The target, uncharacterized protein ycf53 from Cyanidium caldarium: MNRIRFISLILNLDSCDSNIQEYSRLAYVHDLNKLMDENFVSLLLIILKLAKNSKRLQPTYHNVYLFNLLKSYALSEIDGYVLGHFSRGFVNTLMHYKNAQYETLESLLSANNFFEANKFTQQILLELAGEQSKQRNWMYFTDVHSINHQSVSDLNHLWELYSQGNFGFSIQKRIWISVNKNWKKFWKKIGWINSNSKWLKYPGEFMWAVNAPPGHLPLFNQLRGVYVLEFIFDYYL

The starting antibody Fv, with heavy (HC) and light (LC) chains each numbered sequentially: VH: QVQLVQSGAEVKKPGASVKVSCETSGYTFTSYGISWVRQAPGHGLEWMGWISAYNGDTNYAQKLQGRVTMTTDTSTSTAYMELRSLRSDDTAVYYCARDEWFGEDAFDIWGQGTLVTVSS VL: DIQMTQSPSSVSASVGDRVTITCRASQGISSWLAWFQHKPGKAPKLLIYAASSLQSGVPSRFSGSGSGTDFTLTISSLQPEDFATYYCQQANSYPLTFGQGTRLEIK

Backbone model:
């Protein structure tokens, strides 16, 4: 990979393939360390700030990953100043999410802290479902109807972007449909039950890393019924 | 106030069965699981298994597979543990405990215990 | 199955003493360990979960630490009501398993 290709990927300008998802999952990461010096990192951060201000930049699997990588190389006062324009989080800044909780969720996801991101996702969903769900500390099946559609979409988008398309309710929905909406086959395929069809022990037997089965996260407690998750799949995605 | 109240002590002969009840109150029964834990005299605590009060899913300790059955009755908010083919080393105090599959905690609320004595 | 080994098997201590009980898992359990207090004729009582989180209503003199395989329960200033047997329990994977217990006696 050369520096021009890197700029193209981070700005989502690369059109050499029709399948953009292939770029986010591949070996280009190993070559990036060879491109990085202080001047190039500073240049890329300035370009990102300008692209943000023009409102033409959209978050993708590639530029989310590349932005996190750039942060690890940023060493100068100029880098600190430019990074300050993304202090709410890269995706939150570009998408203008208004809910402050999504800033916290993005921070957890960007740090690959999937365990805390999962717990915080449950807290967000409870708050979106209303005061009774929040006080109860779980969502009763009728409470799901109170959740704002855009809020679920934004939540799912963060999970997709920071997992390179491996996690999120949308990924779970796709898998659920692929098994003809059979719940037990779904749970096994996303790794919530083992080969003996027994539930895994929370939290230690679940996988808190991007290499978990597709659709593994976020978790949703199915031992209180499938209605809430089914409603999310059918009506919010 | 969350409470788990167990059935009274029992004396059994080898080869018999025992069924211990655990009546719950003060919370939504179907929203939690119930674990069963026993303690033989002079020994530590031993986890026996778990049941979901919502759908009846179970997970039993392998050494008890085939001898233990856990059930629930949602109309009475009561969990049951049945241990069959009793042996003298099944003499123990049997506890039920509230268990949340999706929580980080261990067993937060316990029943008072039920002594089961198995003697010939 | 994950074996849990506690040390010591028993301890005699005076009121006001600092008491330390250790627990070792046969394999890594991250931080998924609980501590229970068990008094004769009573149900076990949860003290600590997730290695270091204090259960609601438990006095602050109780604390837990550790991760991986080595864990510690500490009572910073022993009180008369703290006489009990203490158990660690791994909550990482099924089957859930307990340590053999540590008996705490006054004197």
């Amino acid at each position: 990979m050369n520096r021009i290709r890197f700029i193209s990927l981070i700005l989502n300008l690369d059109s050499c393939d029709s399948n953009i998802q292939e770029y986010s999952r591949l070996a280009y990461v190993h070559d990036l360390n060879k491109l990085m010096d202080e001047n190039f990192v500073s240049l890329l951060l300035i370009i990102l700030k300008l692209a943000k201000n023009s409102k033409r930049l959209q978050p993708t699997y590639h530029n989310v990953y590349l932005f996190n990588l750039l942060k690890s190389y940023a060493l100068s006062e100029i880098d600190g100043y430019v990074l300050g324009h993304f202090s709410r989080g890269f995706v939150n800044t570009l998408m203008h999410y208004k809910n402050a909780q999504y800033e916290t969720l993005e921070s957890l996801l960007s740090a690959n802290n999937f365990f805390e991101a999962n717990k915080f996702t449950q807290q967000i969903l409870l708050e979106l479902a209303g005061e009774q769900s929040k006080q109860r500390n779980w969502m009763y099946f009728t409470d799901v109807h109170s959740i704002n559609h855009q809020s679920v979409s934004d939540l799912n988008h963060l999970w997709e972007l920071y997992s390179q398309g491996n996690f999120g309710f949308s990924i779970q929905k796709r898998i659920w449909i692929s098994v003809n909406k059979n719940w037990k086959k779904f749970w096994k395929k996303i790794g919530w039950i083992n080969s003996n069809s027994k539930w895994l022990k929370y939290p230690g037997e679940f996988m808190w890393a991007v290499n978990a089965p597709p659709g593994h996260l976020p978790l949703f407690n199915q031992l209180r019924g499938v209605y809430v998750l089914e409603f999310i799949f059918d009506y919010y995605l | 106030q969350v409470q788990l109240v167990q059935s009274g002590a029992e004396v059994k002969k080898p080869g018999a069965s025992v069924k211990v009840s655990c009546e719950t109150s003060g919370y939504t029964f179907t929203s939690y699981g119930i674990s069963w834990v026993r303690q033989a005299p002079g020994h530590g605590l031993e986890w026996m298994g778990w049941i979901s009060a919502y759908n009846g899913d179970t997970n039993y300790a392998q050494k008890l597979q085939g001898r233990v059955t856990m059930t629930t009755d949602t109309s009475t908010s009561t969990a049951y543990m049945e241990l069959r083919s009793l042996r003298s080393d099944d003499t123990a105090v049997y506890y039920c405990a509230r268990d949340e599959w999706f929580g980080e905690d261990a067993f937060d609320i316990w029943g008072q215990g039920t002594l089961v004595t198995v003697s010939s | 199955d994950i074996q849990m080994t506690q040390s010591p098997s028993s301890v005699s201590a005076s009121v006001g003493d600092r008491v330390t009980i250790t627990c070792r898992a046969s394999q890594g359990i991250s931080s998924w360990l609980a501590w229970f207090q068990h008094k004769p004729g009573k149900a076990p009582k949860l003290l600590i979960y997730a290695a270091s989180s204090l259960q609601s209503g438990v006095p602050s003199r109780f604390s837990g630490s550790g991760s991986g395989t080595d864990f510690t329960l500490t009572i910073s200033s022993l009180q008369p009501e703290d006489f009990a047997t203490y158990y660690c329990q791994q909550a990482n994977s099924y089957p859930l398993t307990f340590g053999q217990g540590t008996r705490l006696e006054i004197k």

All structures and outcomes here were computed, and none was tested experimentally.

## Candidate 1

The binder bearing HC S52M + HC W101Y + LC N92Q was predicted to fall far short of the template, the best design so far (here the starting Fv). HC W101, in CDR-H3, had packed against target W199, F206, N221 and L223 and hydrogen-bonded to the L200 backbone. HC S52 had grazed target L223, and LC N92 had rested on G204. The candidate could not be placed reliably. Losing the broad indole ring was a plausible cause, but no substitution was isolated.

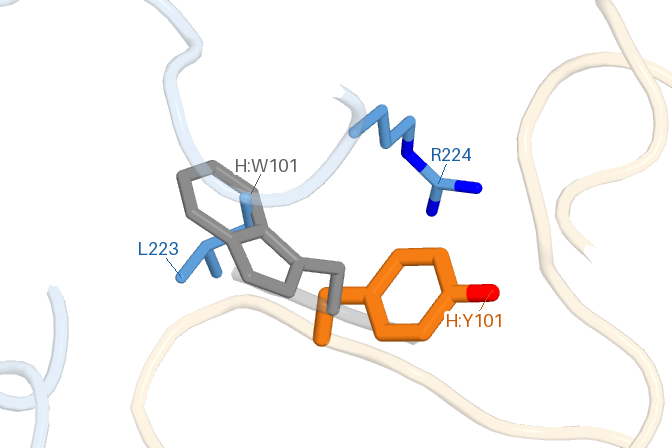
HC W101Y near target L223 and R224, with the old binder overlaid on the new pose, the old side chain gray, the new orange and target residues blue. Dashes in these pictures mark polar contacts in a single prediction; the discussion ignores those that don't recur across predictions.

## Candidate 2

The modelled interface with HC G33A + LC A91D + LC S93R was about as good as that of the template, which stayed. In CDR-L3, position 91 traded a backbone hydrogen bond to target K201 for a salt bridge, while position 93 still lay against E205. HC 33 made no lasting contact either way, and HC D57 lost its packing on target W199. Gains and losses may have cancelled.

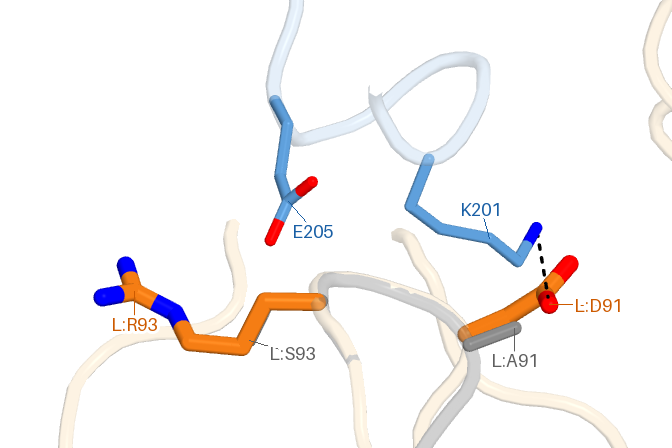
LC A91D + LC S93R beside target K201 and E205.

## Candidate 3

Predicted affinity following HC D57Y + HC N59G + HC W101I + HC E104F + LC Y94F fell steeply below the template's. Besides removing the indole, this set took away the HC D57 carboxylate that hydrogen-bonded to target W199 and the HC E104 charge that paired with K119. HC N59 had only brushed the target, while LC Y94 had packed on K201. Without a dependable pose, blame could not be divided.

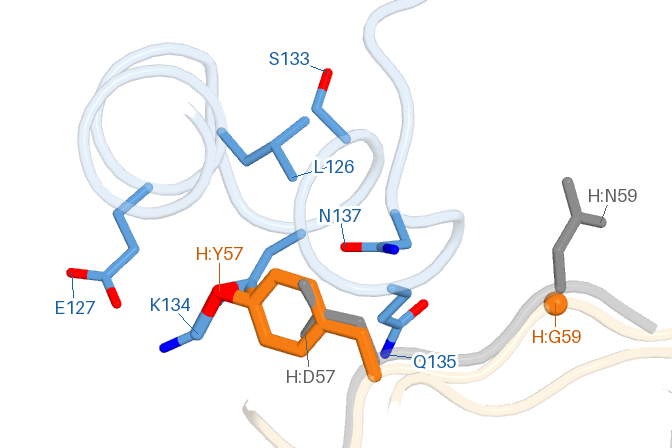
HC D57Y + HC N59G, old binder overlaid on the new pose, near target L126, E127, K134 and Q135.

## Candidate 4

I'd call HC S35H + LC A91D + LC S93R a heavy loss in predicted binding against the template. No trustworthy pose emerged. Both LC substitutions had been tolerated in candidate 2, so suspicion fell on HC S35H. That serine had no stable target contact, and a bulky histidine may have crowded the antibody's own structure.

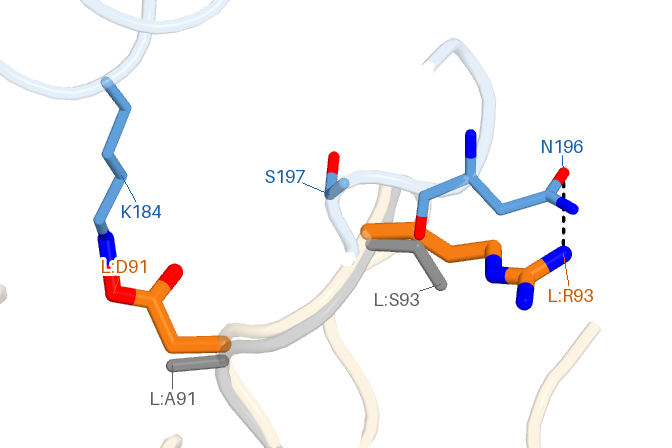
LC A91D + LC S93R, old binder overlaid on the new pose, near target K184, N196 and S197.

## Candidate 5

The binder bearing HC N55F + HC D105S + HC A106D + HC I109Y + LC S93R was predicted to outperform the template and replaced it. In CDR-H2, N55 had merely skimmed target L223, whereas F55 packed against W187, W199, Q222 and V226, a largely hydrophobic patch suited to an aromatic ring. HC D106 formed a new salt bridge with target K201, as did HC D57 with K184. HC 105 and 109 stayed off the interface, and LC 93 remained on target E205. The ring and the charge pairs were plausible contributors, though none was tested alone.

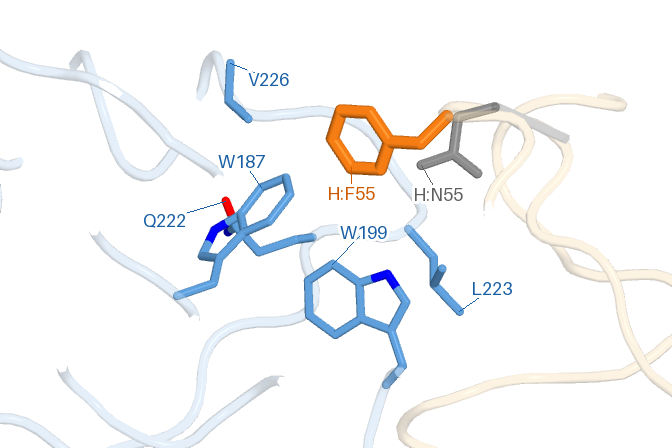
HC N55F among target W187, W199, Q222, L223 and V226.

## Candidate 6

The modelled interface with HC S105P was probably worse than the template's. Neither residue engaged the target, yet three contacts disappeared: HC E104 with target K119, HC F102 with Q122, and the LC A91 hydrogen bond to K201. HC F102 did gain packing on target F206. Proline restricts the backbone and may have reshaped CDR-H3.

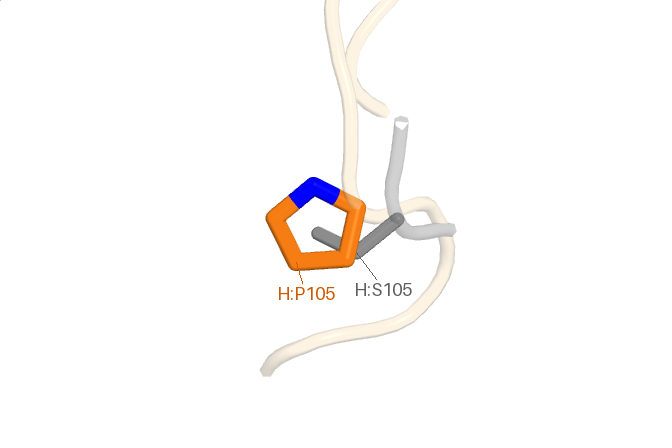
HC S105P, with no target residue near enough to draw.

## Candidate 7

Predicted affinity following HC G103D dropped sharply from the template's. The glycine had lightly touched target Y202, and the variant found no convincing pose. This turn in CDR-H3 may have lacked room for aspartate, or tolerated another negative charge poorly beside HC E104 and D106.

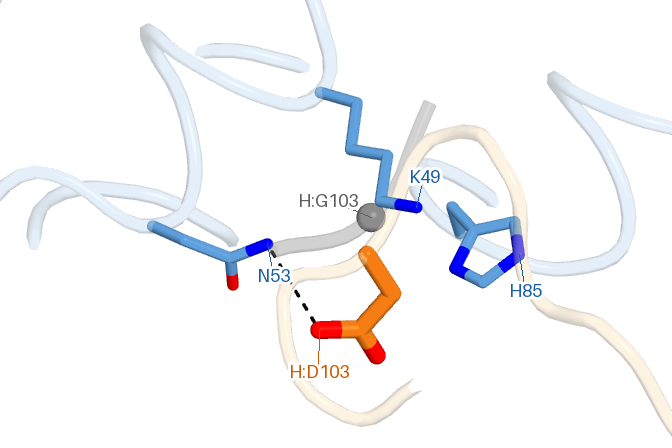
HC G103D, old binder overlaid on the new pose, near target K49, N53 and H85.

## Candidate 8

I'd call LC R93S a narrow winner in predicted binding, and this reversion entered the template. Serine packed on target E205 just as arginine had, while HC D57 lost its salt bridge with target K184. The contacts did not explain the gain.

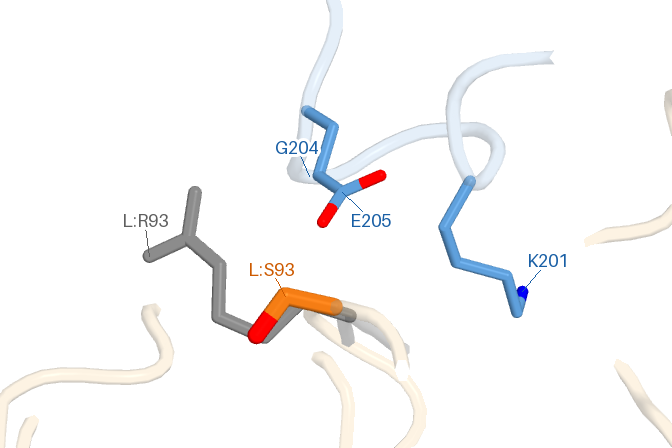
LC R93S beside target K201, G204 and E205.

## Candidate 9

The binder bearing LC A91Y + LC S93R was predicted to underperform the template slightly. LC Y91 reached target P203 but gave up the backbone hydrogen bond to K201, and LC 93 stayed on E205. HC S52 and F102 gained packing on target L223 and F206, respectively. Given candidate 8, the arginine alone could have accounted for the dip.

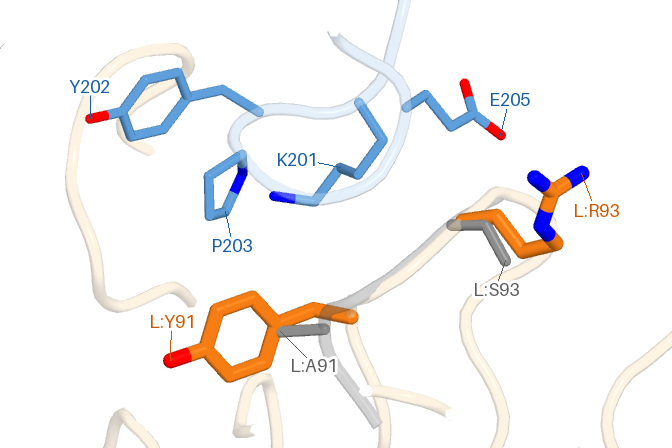
LC A91Y + LC S93R beside target K201, Y202, P203 and E205.

## Candidate 10

The modelled interface with LC A91H + LC S93R roughly matched that of the template, which was kept. LC H91 only brushed target K201, Y202 and P203, losing alanine's backbone hydrogen bond, while LC 93 kept its E205 contact. HC S52 gained packing on target L223, and HC E100 lost its salt bridge with R224. The contacts left unclear why these losses cost so little.

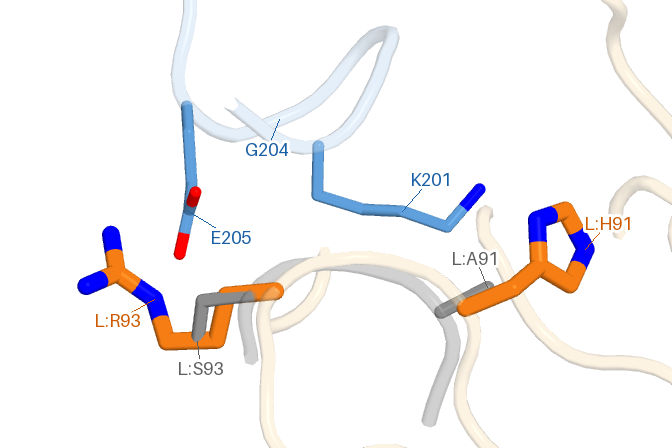
LC A91H + LC S93R beside target K201, G204 and E205.

## Candidate 11

Predicted affinity following HC G103S + LC S93R held about level, leaving the template unchanged. HC S103 grazed target K201 as well as Y202, LC R93 added a salt bridge to E205, and HC E104 gained packing on F115. Glycine thus seemed dispensable at HC 103, suggesting that aspartate's charge or greater size had been the problem.

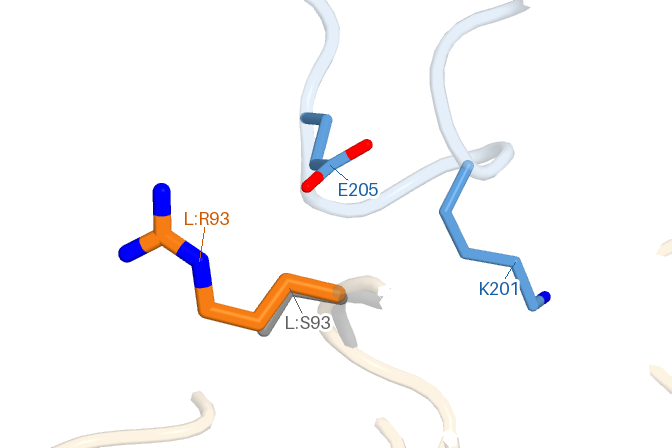
LC S93R beside target K201 and E205.

## Candidate 12

I'd call HC F102L + LC N92H a slight winner in predicted binding, and both joined the template. HC L102 kept phenylalanine's contacts with target Y202, L219 and N221 but exchanged Q122 for F206 and F220, so a branched side chain may have fitted this hydrophobic surface better. Where LC N92 had made only glancing contact, H92 packed on target G204 and hydrogen-bonded to its backbone, adding a backbone-to-backbone bond with E205. HC W101 also gained packing on target W192, and HC S52 on L223. Either substitution could have supplied the benefit.

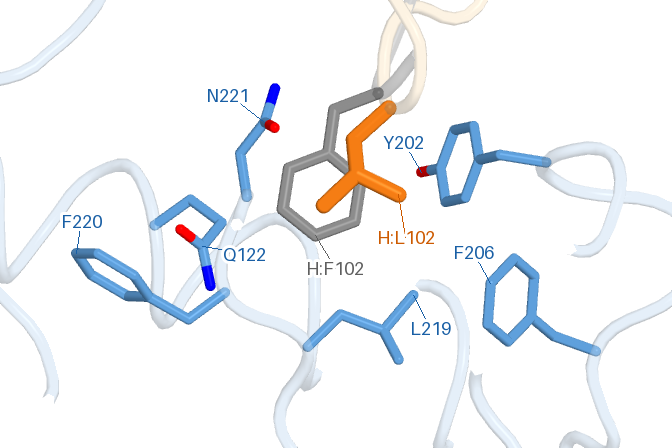
HC F102L among target Q122, Y202, F206, L219, F220 and N221.

## Candidate 13

The binder bearing HC Y32K + HC W101I was predicted to trail the template by a wide margin. Its pose was uncertain. HC Y32 had only skimmed target W138 and R224, whereas HC W101 had been extensively packed. Isoleucine offers neither the indole's reach nor its hydrogen-bond donor, making it the likelier cause, although lysine near target R224 could also have been repelled.

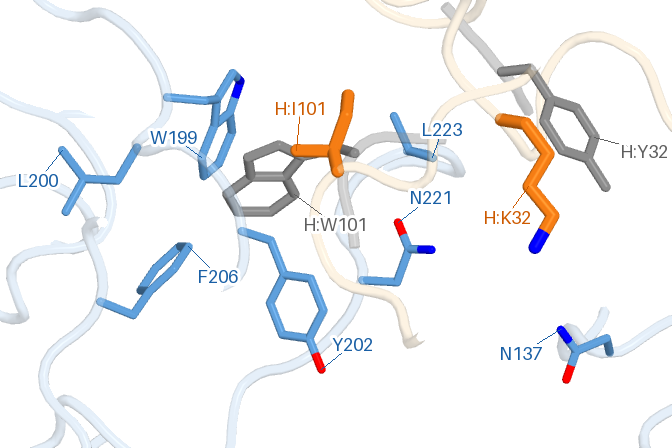
HC Y32K + HC W101I with target W199, L200, F206, N221 and L223.

## Candidate 14

The modelled interface with HC T28A + HC S31Q was about equal to the template's, and neither substitution was kept. Both CDR-H1 positions still packed on target W138, and HC 31 retained its packing and backbone hydrogen bond with R224, though HC W50 lost its packing on W199. A backbone bond needs no particular side chain, which may explain the tolerance.

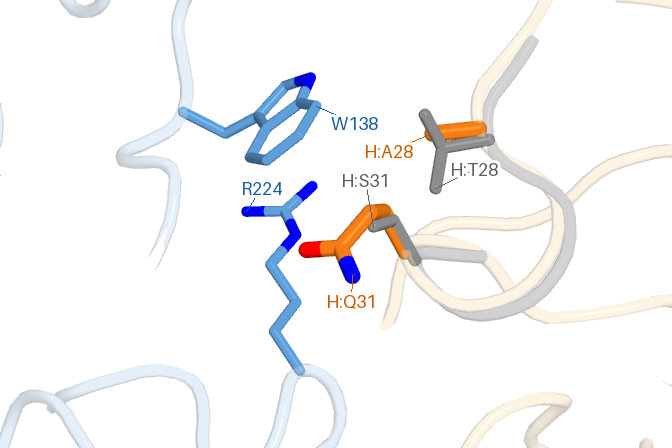
HC T28A + HC S31Q beside target W138 and R224.

## The final design

Candidate 12 was the best overall, with a confident modelled interface and far better predicted binding than the start. It carried HC N55F + HC F102L + HC D105S + HC A106D + HC I109Y + LC N92H.

Its sequence: VH: QVQLVQSGAEVKKPGASVKVSCETSGYTFTSYGISWVRQAPGHGLEWMGWISAYFGDTNYAQKLQGRVTMTTDTSTSTAYMELRSLRSDDTAVYYCARDEWLGESDFDYWGQGTLVTVSS VL: DIQMTQSPSSVSASVGDRVTITCRASQGISSWLAWFQHKPGKAPKLLIYAASSLQSGVPSRFSGSGSGTDFTLTISSLQPEDFATYYCQQAHSYPLTFGQGTRLEIK

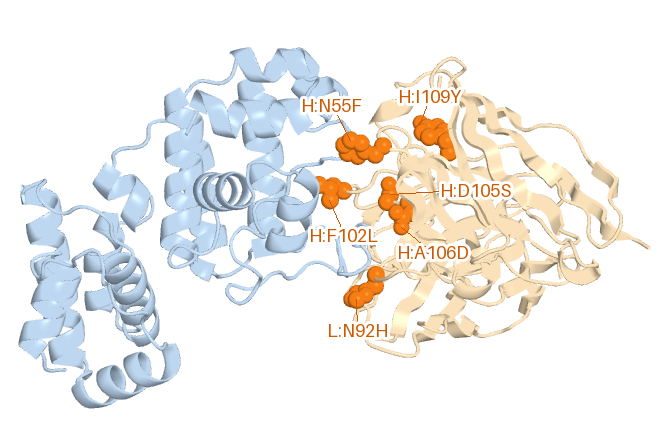
The final complex, target pale blue and binder pale orange, with side chains that differ from the start as orange spheres.

The predictions favored a hydrophobic center: tryptophan at HC 101 against target W192, W199 and F206, leucine at HC 102 against Y202, L219 and F220, and aromatic rings at HC 50, 54 and 55 around L223. They placed acidic side chains at HC 100, 104 and 106 opposite target R224, K119 and K201, respectively. Along target K201 to E205, the preferred CDR-L3 used backbone hydrogen bonds, with small residues at LC 91 and 93 and histidine at 92. Extra bulk or charge at LC 91 or 93 brought no evident benefit.

The predictions disfavored aspartate at HC 103 and probably proline at HC 105. They also argued against replacing HC W101 or placing histidine at HC 35, although those changes were seen only alongside others.